The starting design is a 76-residue minibinder set against phosphoinositide phospholipase C from a flowering plant (Mesangiospermae), or possibly one domain of that enzyme. All structures and changes in binding described here come from computation, and none has been measured experimentally.

Target sequence: MQGMFRANGGCGYVKKPDFLLHDGPNMDVFYPHAQLHVREILKVKVFMGEGWDLDFRRTHFDLYSPPDFFVKLAIAGVPADKAKRKTKVIEDDWLPEWNEEREFPLTVPELAVLRIEALEYDTSGQNDFGGQTSLPISELRTGIRAVPLHNRRGDKYKSVRLLMQFEFA

Starting binder sequence: NPTKEELKKQRGLGDIDLTEFNFSPEFLKKFIKIFEEVLGISITEEEKEKLKKYRKEGSAKKISEFFNQIVDRNIQ

Backbone model:
Amino acid sequence: MQGMFRANGGCGYVKKPDFLLHDGPNMDVFYPHAQLHVREILKVKVFMGEGWDLDFRRTHFDLYSPPDFFVKLAIAGVPADKAKRKTKVIEDDWLPEWNEEREFPLTVPELAVLRIEALEYDTSGQNDFGGQTSLPISELRTGIRAVPLHNRRGDKYKSVRLLMQFEFA
Amino acid sequence: NPTKEELKKQRGLGDIDLTEFNFSPEFLKKFIKIFEEVLGISITEEEKEKLKKYRKEGSAKKISEFFNQIVDRNIQ
Repeated sequence: MQGMFRANGGCGYVKKPDFLLHDGPNMDVFYPHAQLHVREILKVKVFMGEGWDLDFRRTHFDLYSPPDFFVKLAIAGVPADKAKRKTKVIEDDWLPEWNEEREFPLTVPELAVLRIEALEYDTSGQNDFGGQTSLPISELRTGIRAVPLHNRRGDKYKSVRLLMQFEFA
Repeated sequence: NPTKEELKKQRGLGDIDLTEFNFSPEFLKKFIKIFEEVLGISITEEEKEKLKKYRKEGSAKKISEFFNQIVDRNIQ
């Protein structure tokens, strides 16, 4: 830190003392040495899904119409990489087609995990579970593939899977 | 000159692995639509008939391999 920053007017370059300091209790040391750079951008396309009518039938969802599915995508990892995205809801369709792409900039891909969750939108506000999986980015293969979903205990459903595309930019 | 494999990776089309899908007729129809309209890869009527044949055989492996062949031809 230049001593001129501390002279209540700065040294004539930039007067942003609050920008560099925190006034809160337990002032933390700034991390002046590292800005984590984006090393990879994960592109995830969610095309469509199938299998709920074979594995969940009838009473788990709405009895009078096909379910209203959407997909949540989340990155877990270092704080800079954390993100959450969701698709639109496809109403009344056992074979929902989203065709949506999301990008996830990653600074530490080795620690990143892509969480995928399918949900059925409920007008009461309590969404019904439709499956989940977690894919470590370090093990993620690129290309277009089936992504099997699992119950909350981690057991793979027989038929429920998403059609997805993974690429790094 | 980039190789065919490099061009495929640039478009996110390196491998197509559909072997775990059940491929109902409706699913295959929607997948073909995605290929043509979202991925921009033309599929001939003859190729569509072969895909329908592989679906009737219950062979997601043949479907997956055939889609990879379609991509390879399109990247030329």

A short binder strand, Asp15 to Asp17, pairs with the target's backbone at Ile144 and Ala146. In the loop that follows, Glu20 and Phe21 lie against the target's Arg161. The binder's second helix then covers the target's Phe47, Met48, Leu95 and Leu163.

## Tyrosine at position 20

What happens when E20Y puts a ring in place of a charged loop residue? Predicted affinity is essentially unchanged, and the starting design remains the running best. Glu20 forms a salt bridge with the target's Lys156. Tyrosine gives this up but rests on the target's Pro148 and keeps the contacts with Arg161, so new packing may offset the lost charge pair.

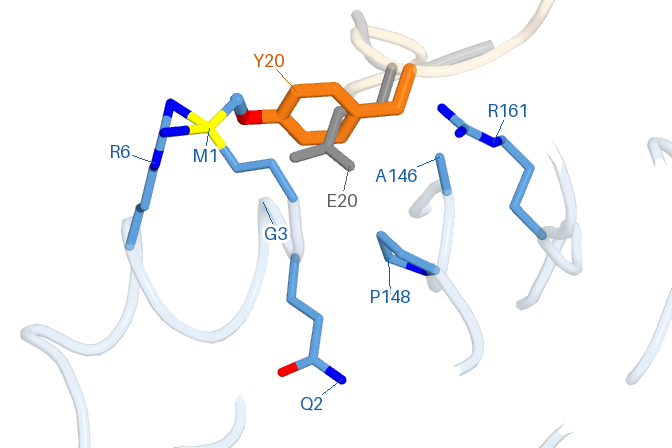
E20Y near the target's Pro148 and Arg161, with the old side chain in gray, the new one in orange and target residues in blue. In every panel, a dashed line is a polar contact in that particular model; a bond that most other predictions lack is treated as absent in the text.

## Glutamine at position 22

Does N22Q, which lengthens a loop amide by one carbon, matter? The calculation disfavors it. Asparagine and glutamine both hydrogen-bond through their backbone to the target's Glu50, so the contacts leave the difference unexplained.

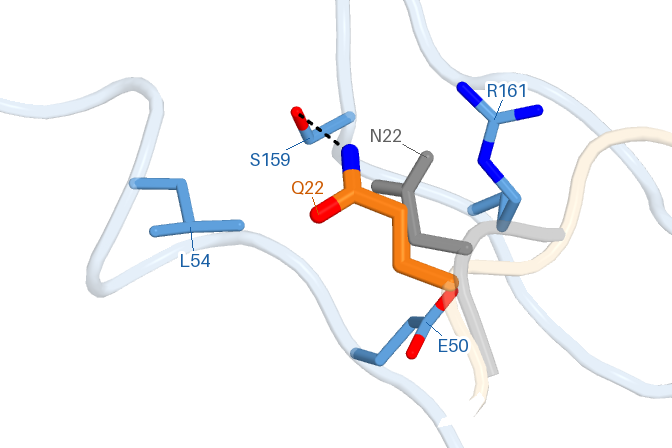
N22Q beside the target's Glu50, Ser159 and Arg161.

## Positions 12 and 16

How does G12K/I16W fare, with larger residues in the first loop and the strand? It is expected to reduce affinity sharply. Gly12 makes backbone hydrogen bonds to the target's Gln165 and Glu167, whereas lysine finds no lasting partner. Tryptophan still lies on the target's Ile144, but the binder's Asp15 loses its backbone pairing with that residue. Either replacement could be responsible.

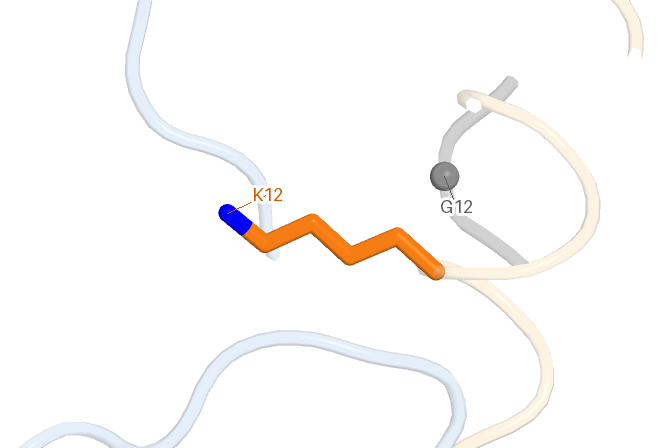
G12K, with the old binder laid onto the new pose and no target residue close enough to draw.

## Tryptophan at position 21

What does a larger ring do in the loop, as in F21W? This mutant is disfavored by the calculation. Like Phe21, tryptophan touches the target's Glu50, Ala146, Arg161, Leu162 and Leu163, and it adds a hydrogen bond to Glu50. However, the binder's Glu20 stops packing on the target's Arg161, and Asn22 loses its bond to Glu50. The extra bulk probably displaces these neighbors.

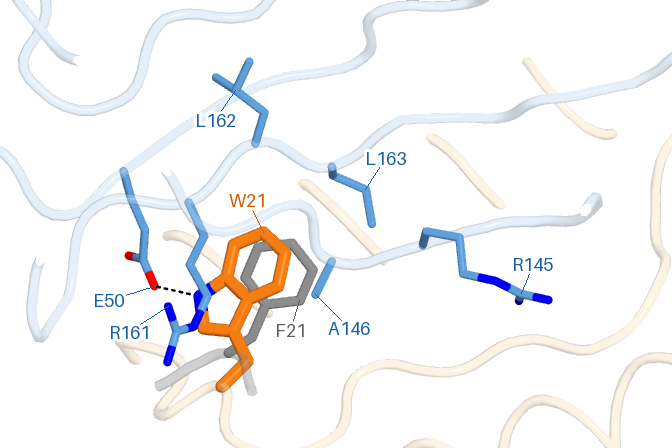
F21W among the target's Glu50, Ala146, Arg161 and Leu163.

## Positions 13 and 16

What about L13N/I16V, a polar loop residue paired with a smaller strand residue? Affinity is expected to fall. Position 13 only grazes the target before and after, and valine keeps the contact with the target's Ile144. The binder's Arg11 gains bonds to the target's Glu40 and Thr142, while Gly12 lets go of Gln165. This rearrangement may be the cost, though neither replacement is isolated.

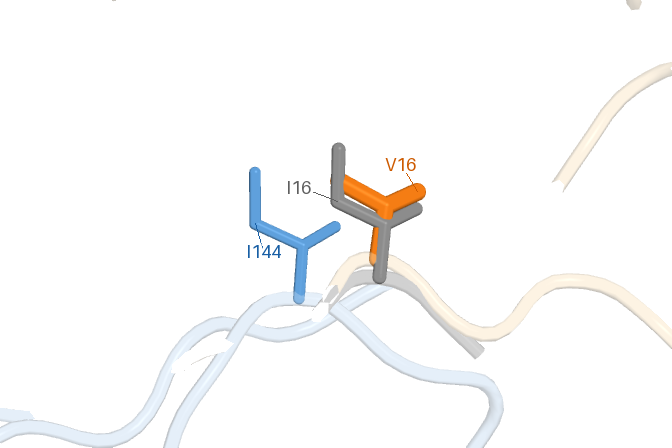
I16V against the target's Ile144.

## Leucine at position 21

Where does F21L lead, trading the loop's ring for a smaller hydrophobic group? The calculation favors it, and it becomes the running best. Leucine keeps the target's Glu50, Ala146 and Arg161 within reach but leaves Leu162 and Leu163. Meanwhile the binder's Glu20 settles on the target's Pro148, Asn22 bonds to the backbone of Ser159, and Phe27 reaches Leu163. Together with the tryptophan result, this suggests that less bulk here lets the neighbors fit better.

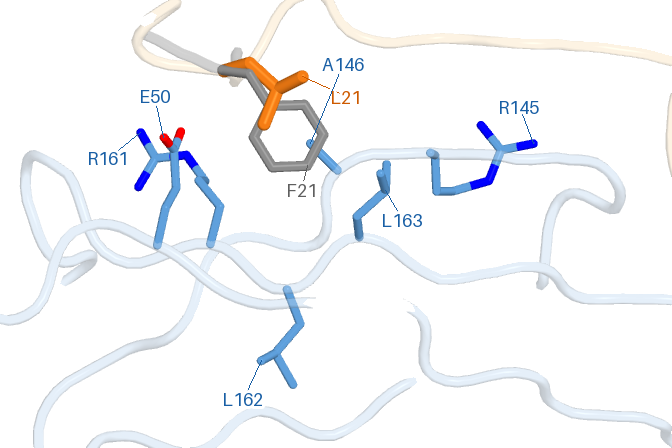
F21L among the target's Glu50, Ala146, Arg161, Leu162 and Leu163.

## Methionine at position 17

With Leu21 carried forward, what does D17M do to the strand? A large loss of affinity is predicted. Methionine preserves the backbone pairing and lies along the target's Arg145, but it cannot form aspartate's salt bridge with Arg141. The binder's Asp15 loses its bridge to that arginine too. This basic patch seems to suit a short acid better than a long hydrophobic chain.

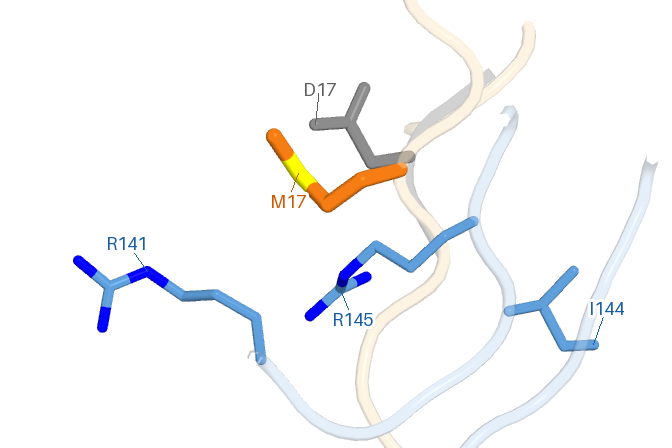
D17M near the target's Arg141, Ile144 and Arg145.

## Tryptophan at position 15

How does the strand's other aspartate respond to D15W? The mutant is expected to reduce affinity. Asp15 forms salt bridges with the target's Arg141 and Arg145. Tryptophan keeps the backbone pairing and leans on Arg145, which apparently does not repay the lost charge.

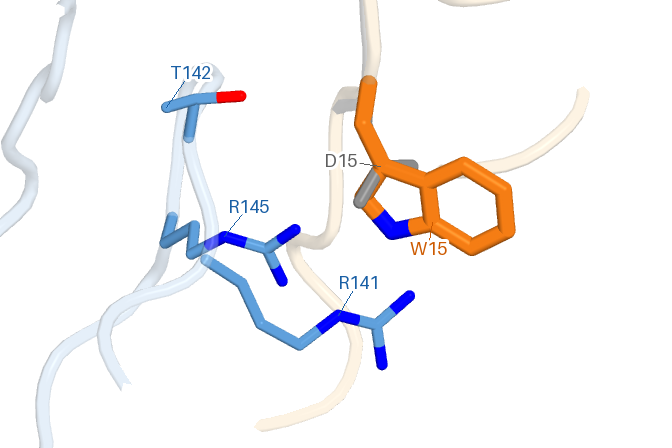
D15W near the target's Arg141, Thr142 and Arg145.

## Positions 20 and 39

What follows when E20S/L39Q puts neutral polar residues in the loop and second helix? The pair is disfavored by the calculation. Serine hydrogen-bonds to the target's Arg161 but lacks glutamate's salt bridges to Lys156 and Arg161 and its packing on Pro148. Glutamine stays on the target's Phe47, as leucine does, and adds a bond to Gln165. Losing both charge and packing at position 20 is a plausible cause, though unproven.

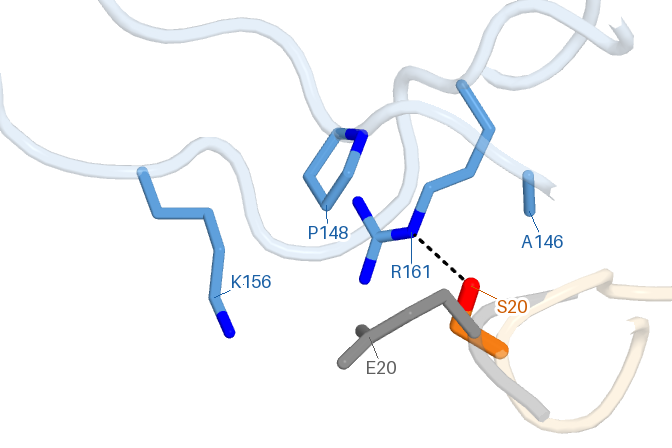
E20S near the target's Pro148, Lys156 and Arg161.

## Phenylalanine at position 16

What does I16F do on its own? It lowers predicted affinity. The ring sits on the target's Ile144 as isoleucine does, but the binder's Asp15 and Asp17 lose their backbone pairing with the target. Isoleucine, branched close to the backbone and well suited to strands, may hold this segment in a better shape.

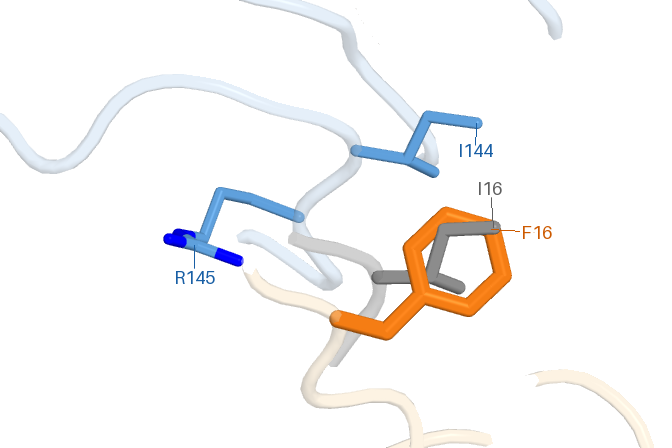
I16F beside the target's Ile144 and Arg145.

## Positions 16 and 39

And I16P/L39Y, with proline in the strand and tyrosine in the helix? The calculation strongly disfavors this mutant, and the binder shifts on the target. Proline leaves the target's Ile144, and the binder's Arg11 and Gly12 lose their bonds to Gln165. Tyrosine keeps the target's Phe47 and adds contacts with Ile144 and Gln165. Proline fits strands poorly and is the likelier cause, but the two are not tested apart.

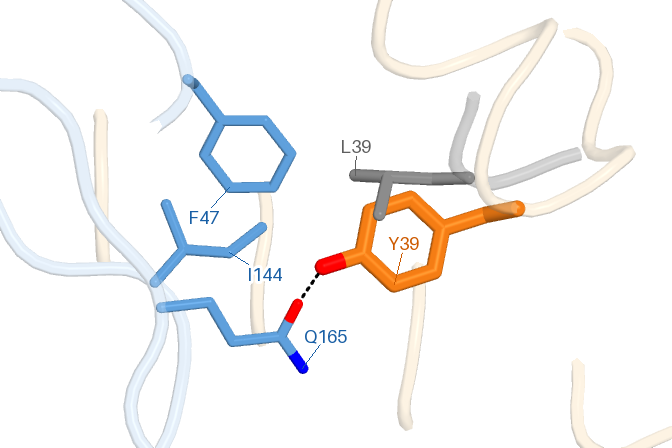
L39Y near the target's Phe47, Ile144 and Gln165.

## Positions 31 and 52

What comes of F31V/K52D, a smaller residue in the second helix and a charge reversal in the third? It is expected to enhance affinity and becomes the running best. Valine still touches the target's Leu163, while position 52 has no stable target contact in either form. The binder's Phe35 now meets the target's Ile144 and Lys33 pairs with Glu97, although Phe27 leaves Leu163. The helix may be settling differently, but the credit belongs to the pair.

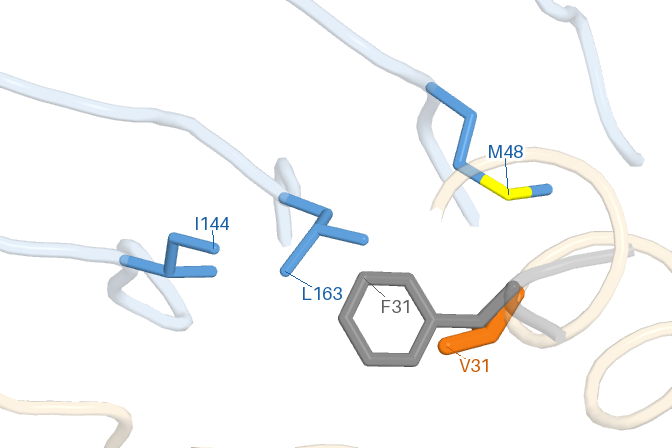
F31V near the target's Met48, Ile144 and Leu163.

## Positions 11 and 38

Building on that design, how do the phenylalanines of R11F/V38F perform? Predicted binding weakens. Arg11 makes a backbone hydrogen bond to the target's Gln165, which Phe11 merely brushes. Phe38 rests on the target's Asn99 just as valine does. The lost bond may contribute, and new contacts between the binder's Lys30 and the target's Glu97 do not rescue the pair.

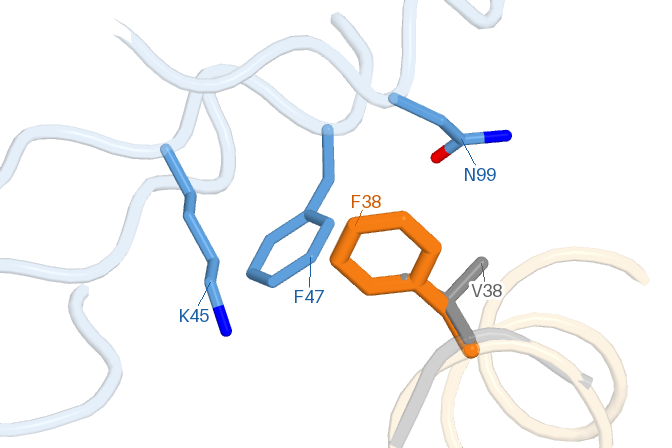
V38F near the target's Lys45, Phe47 and Asn99.

## Positions 22 and 33

What is the effect of N22D/K33Y, which adds a negative charge and removes a positive one? The calculation sees little difference, so the running best stands. Aspartate keeps only asparagine's backbone bond to the target's Glu50 and places a like charge beside it. Tyrosine forfeits the salt bridge from Lys33 to the target's Glu97. These apparent losses do not account for the even result.

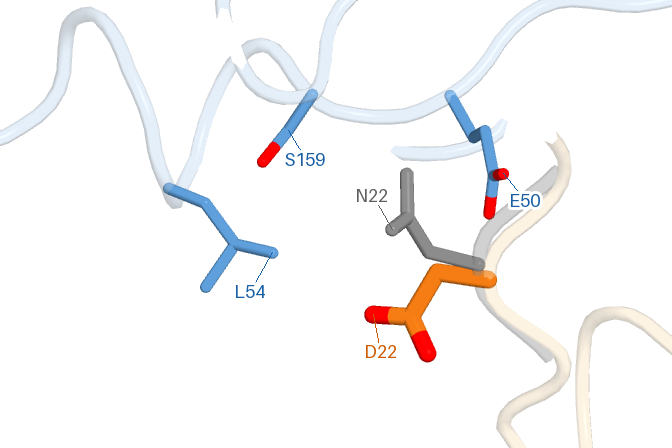
N22D beside the target's Glu50, Leu54 and Ser159.

## Positions 12 and 20

How does G12H/E20W do, with rings in the loops on either side of the strand? Expected affinity drops steeply. Histidine loses glycine's backbone bond to the target's Gln165. Tryptophan keeps a backbone bond to the target's Arg161 but neither the salt bridges nor the packing on Pro148. Both mutants that replace Gly12 fare very poorly, hinting that this loop needs glycine's flexibility, though each carries another replacement.

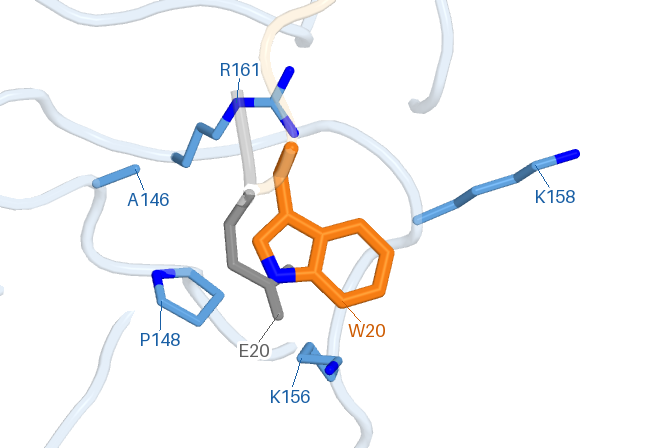
E20W near the target's Pro148, Lys156 and Arg161.

## Tyrosine at position 27

Does the single hydroxyl that F27Y adds to the second helix make a difference? It is disfavored by the calculation. Tyrosine retains phenylalanine's packing on the target's Met48 and Glu50 and also reaches Leu95. The contacts offer no clear reason for the decline.

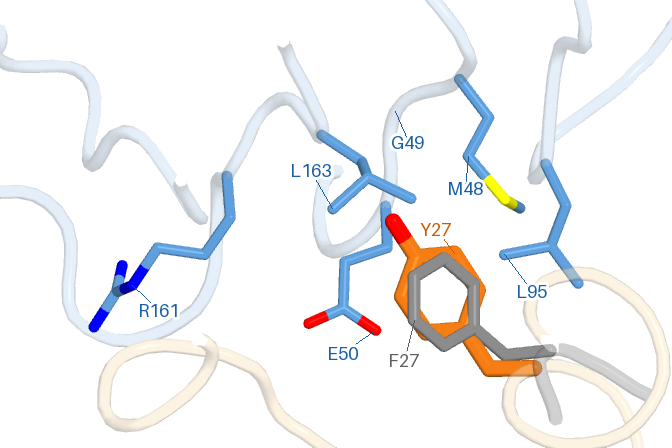
F27Y among the target's Met48, Glu50, Leu95 and Leu163.

## Positions 13 and 17

What happens with L13K/D17E, a lysine in the loop and a longer acid in the strand? The pair is expected to reduce affinity. In the running best, Leu13 lies on the target's Ile144, and lysine abandons it. Glutamate keeps aspartate's backbone pairing and adds packing on the target's Arg145. As with L13N/I16V, the binder's Arg11 turns to the target's Glu40 and Thr142 while Gly12 leaves Gln165, suggesting that Leu13 helps position this loop.

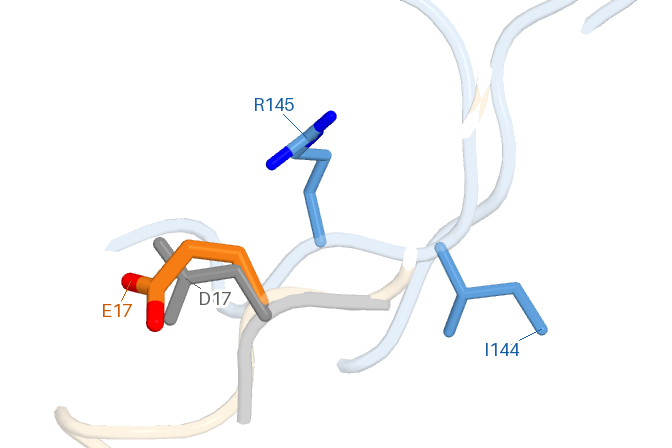
D17E beside the target's Ile144 and Arg145.

## Positions 14 and 27

How does G14D/F27T fare, with an acid just before the strand and a small polar residue in the helix? It is favored by the calculation and becomes the running best. Gly14 has no lasting partner, whereas aspartate touches and hydrogen-bonds to the target's Thr142. Threonine trades the ring's packing on the target's Met48 and Glu50 for a hydrogen bond to Glu50. These polar contacts may outweigh the lost packing, but their separate contributions are unknown.

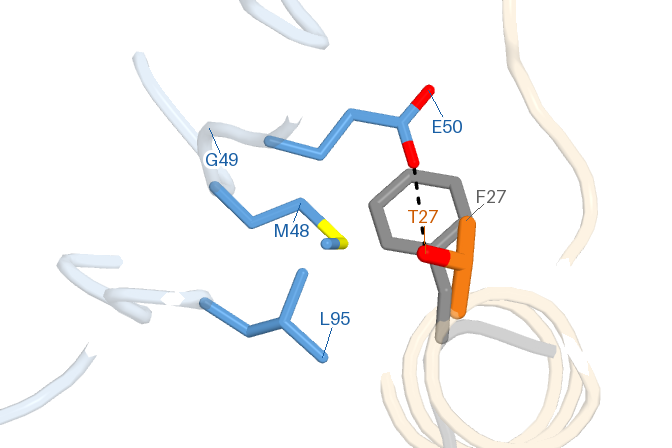
F27T near the target's Met48, Glu50 and Leu95.

## The resulting design

The best design overall carries G14D/F21L/F27T/F31V/K52D. The calculation favors it by a wide margin over the start and models its interface with confidence.

Final binder sequence: NPTKEELKKQRGLDDIDLTELNFSPETLKKVIKIFEEVLGISITEEEKEKLDKYRKEGSAKKISEFFNQIVDRNIQ

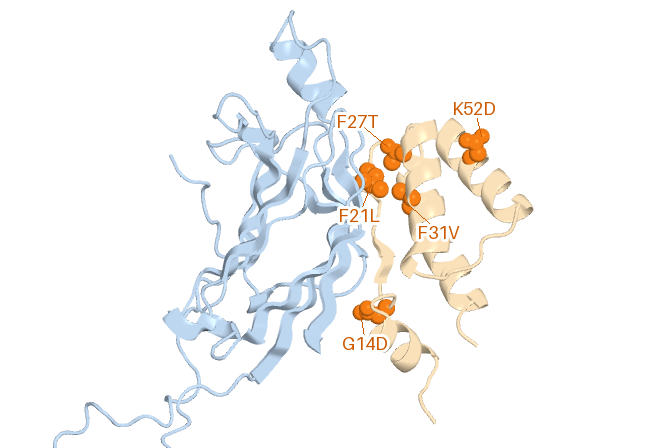
The whole final complex, with the target in pale blue, the binder in pale orange and the side chains that differ from the start as orange spheres.

## What the target wants from a binder

The predictions favor a short binder strand paired with the target's Ile144 and Ala146. Isoleucine suits its middle at position 16, with aspartates at 15 and 17 near the target's Arg141 and Arg145. Ahead of the strand, Gly12 bonds to the target's Gln165 and Leu13 rests on Ile144, and both appear worth keeping.

In the next loop, position 20 does equally well with glutamate, which pairs with the target's Lys156 and Arg161, or tyrosine, which packs on Pro148. Position 21 prefers leucine to an aromatic ring, and position 22 prefers asparagine to glutamine.

Along the helix, the binder's Ile34, Phe35, Val38 and Leu39 supply hydrophobic cover for the target's Phe47, Met48 and Ile144, while Lys30 and Lys33 meet the target's Asp93 and Glu97. Asp14 with Thr27, and Val31 with Asp52, are favored as pairs.

The predictions argue against stripping the strand of its acids, disturbing its backbone pairing, or adding bulk at binder positions 16, 21 and 27. No mutant that introduces an aromatic residue comes out ahead, even when it gains new contacts.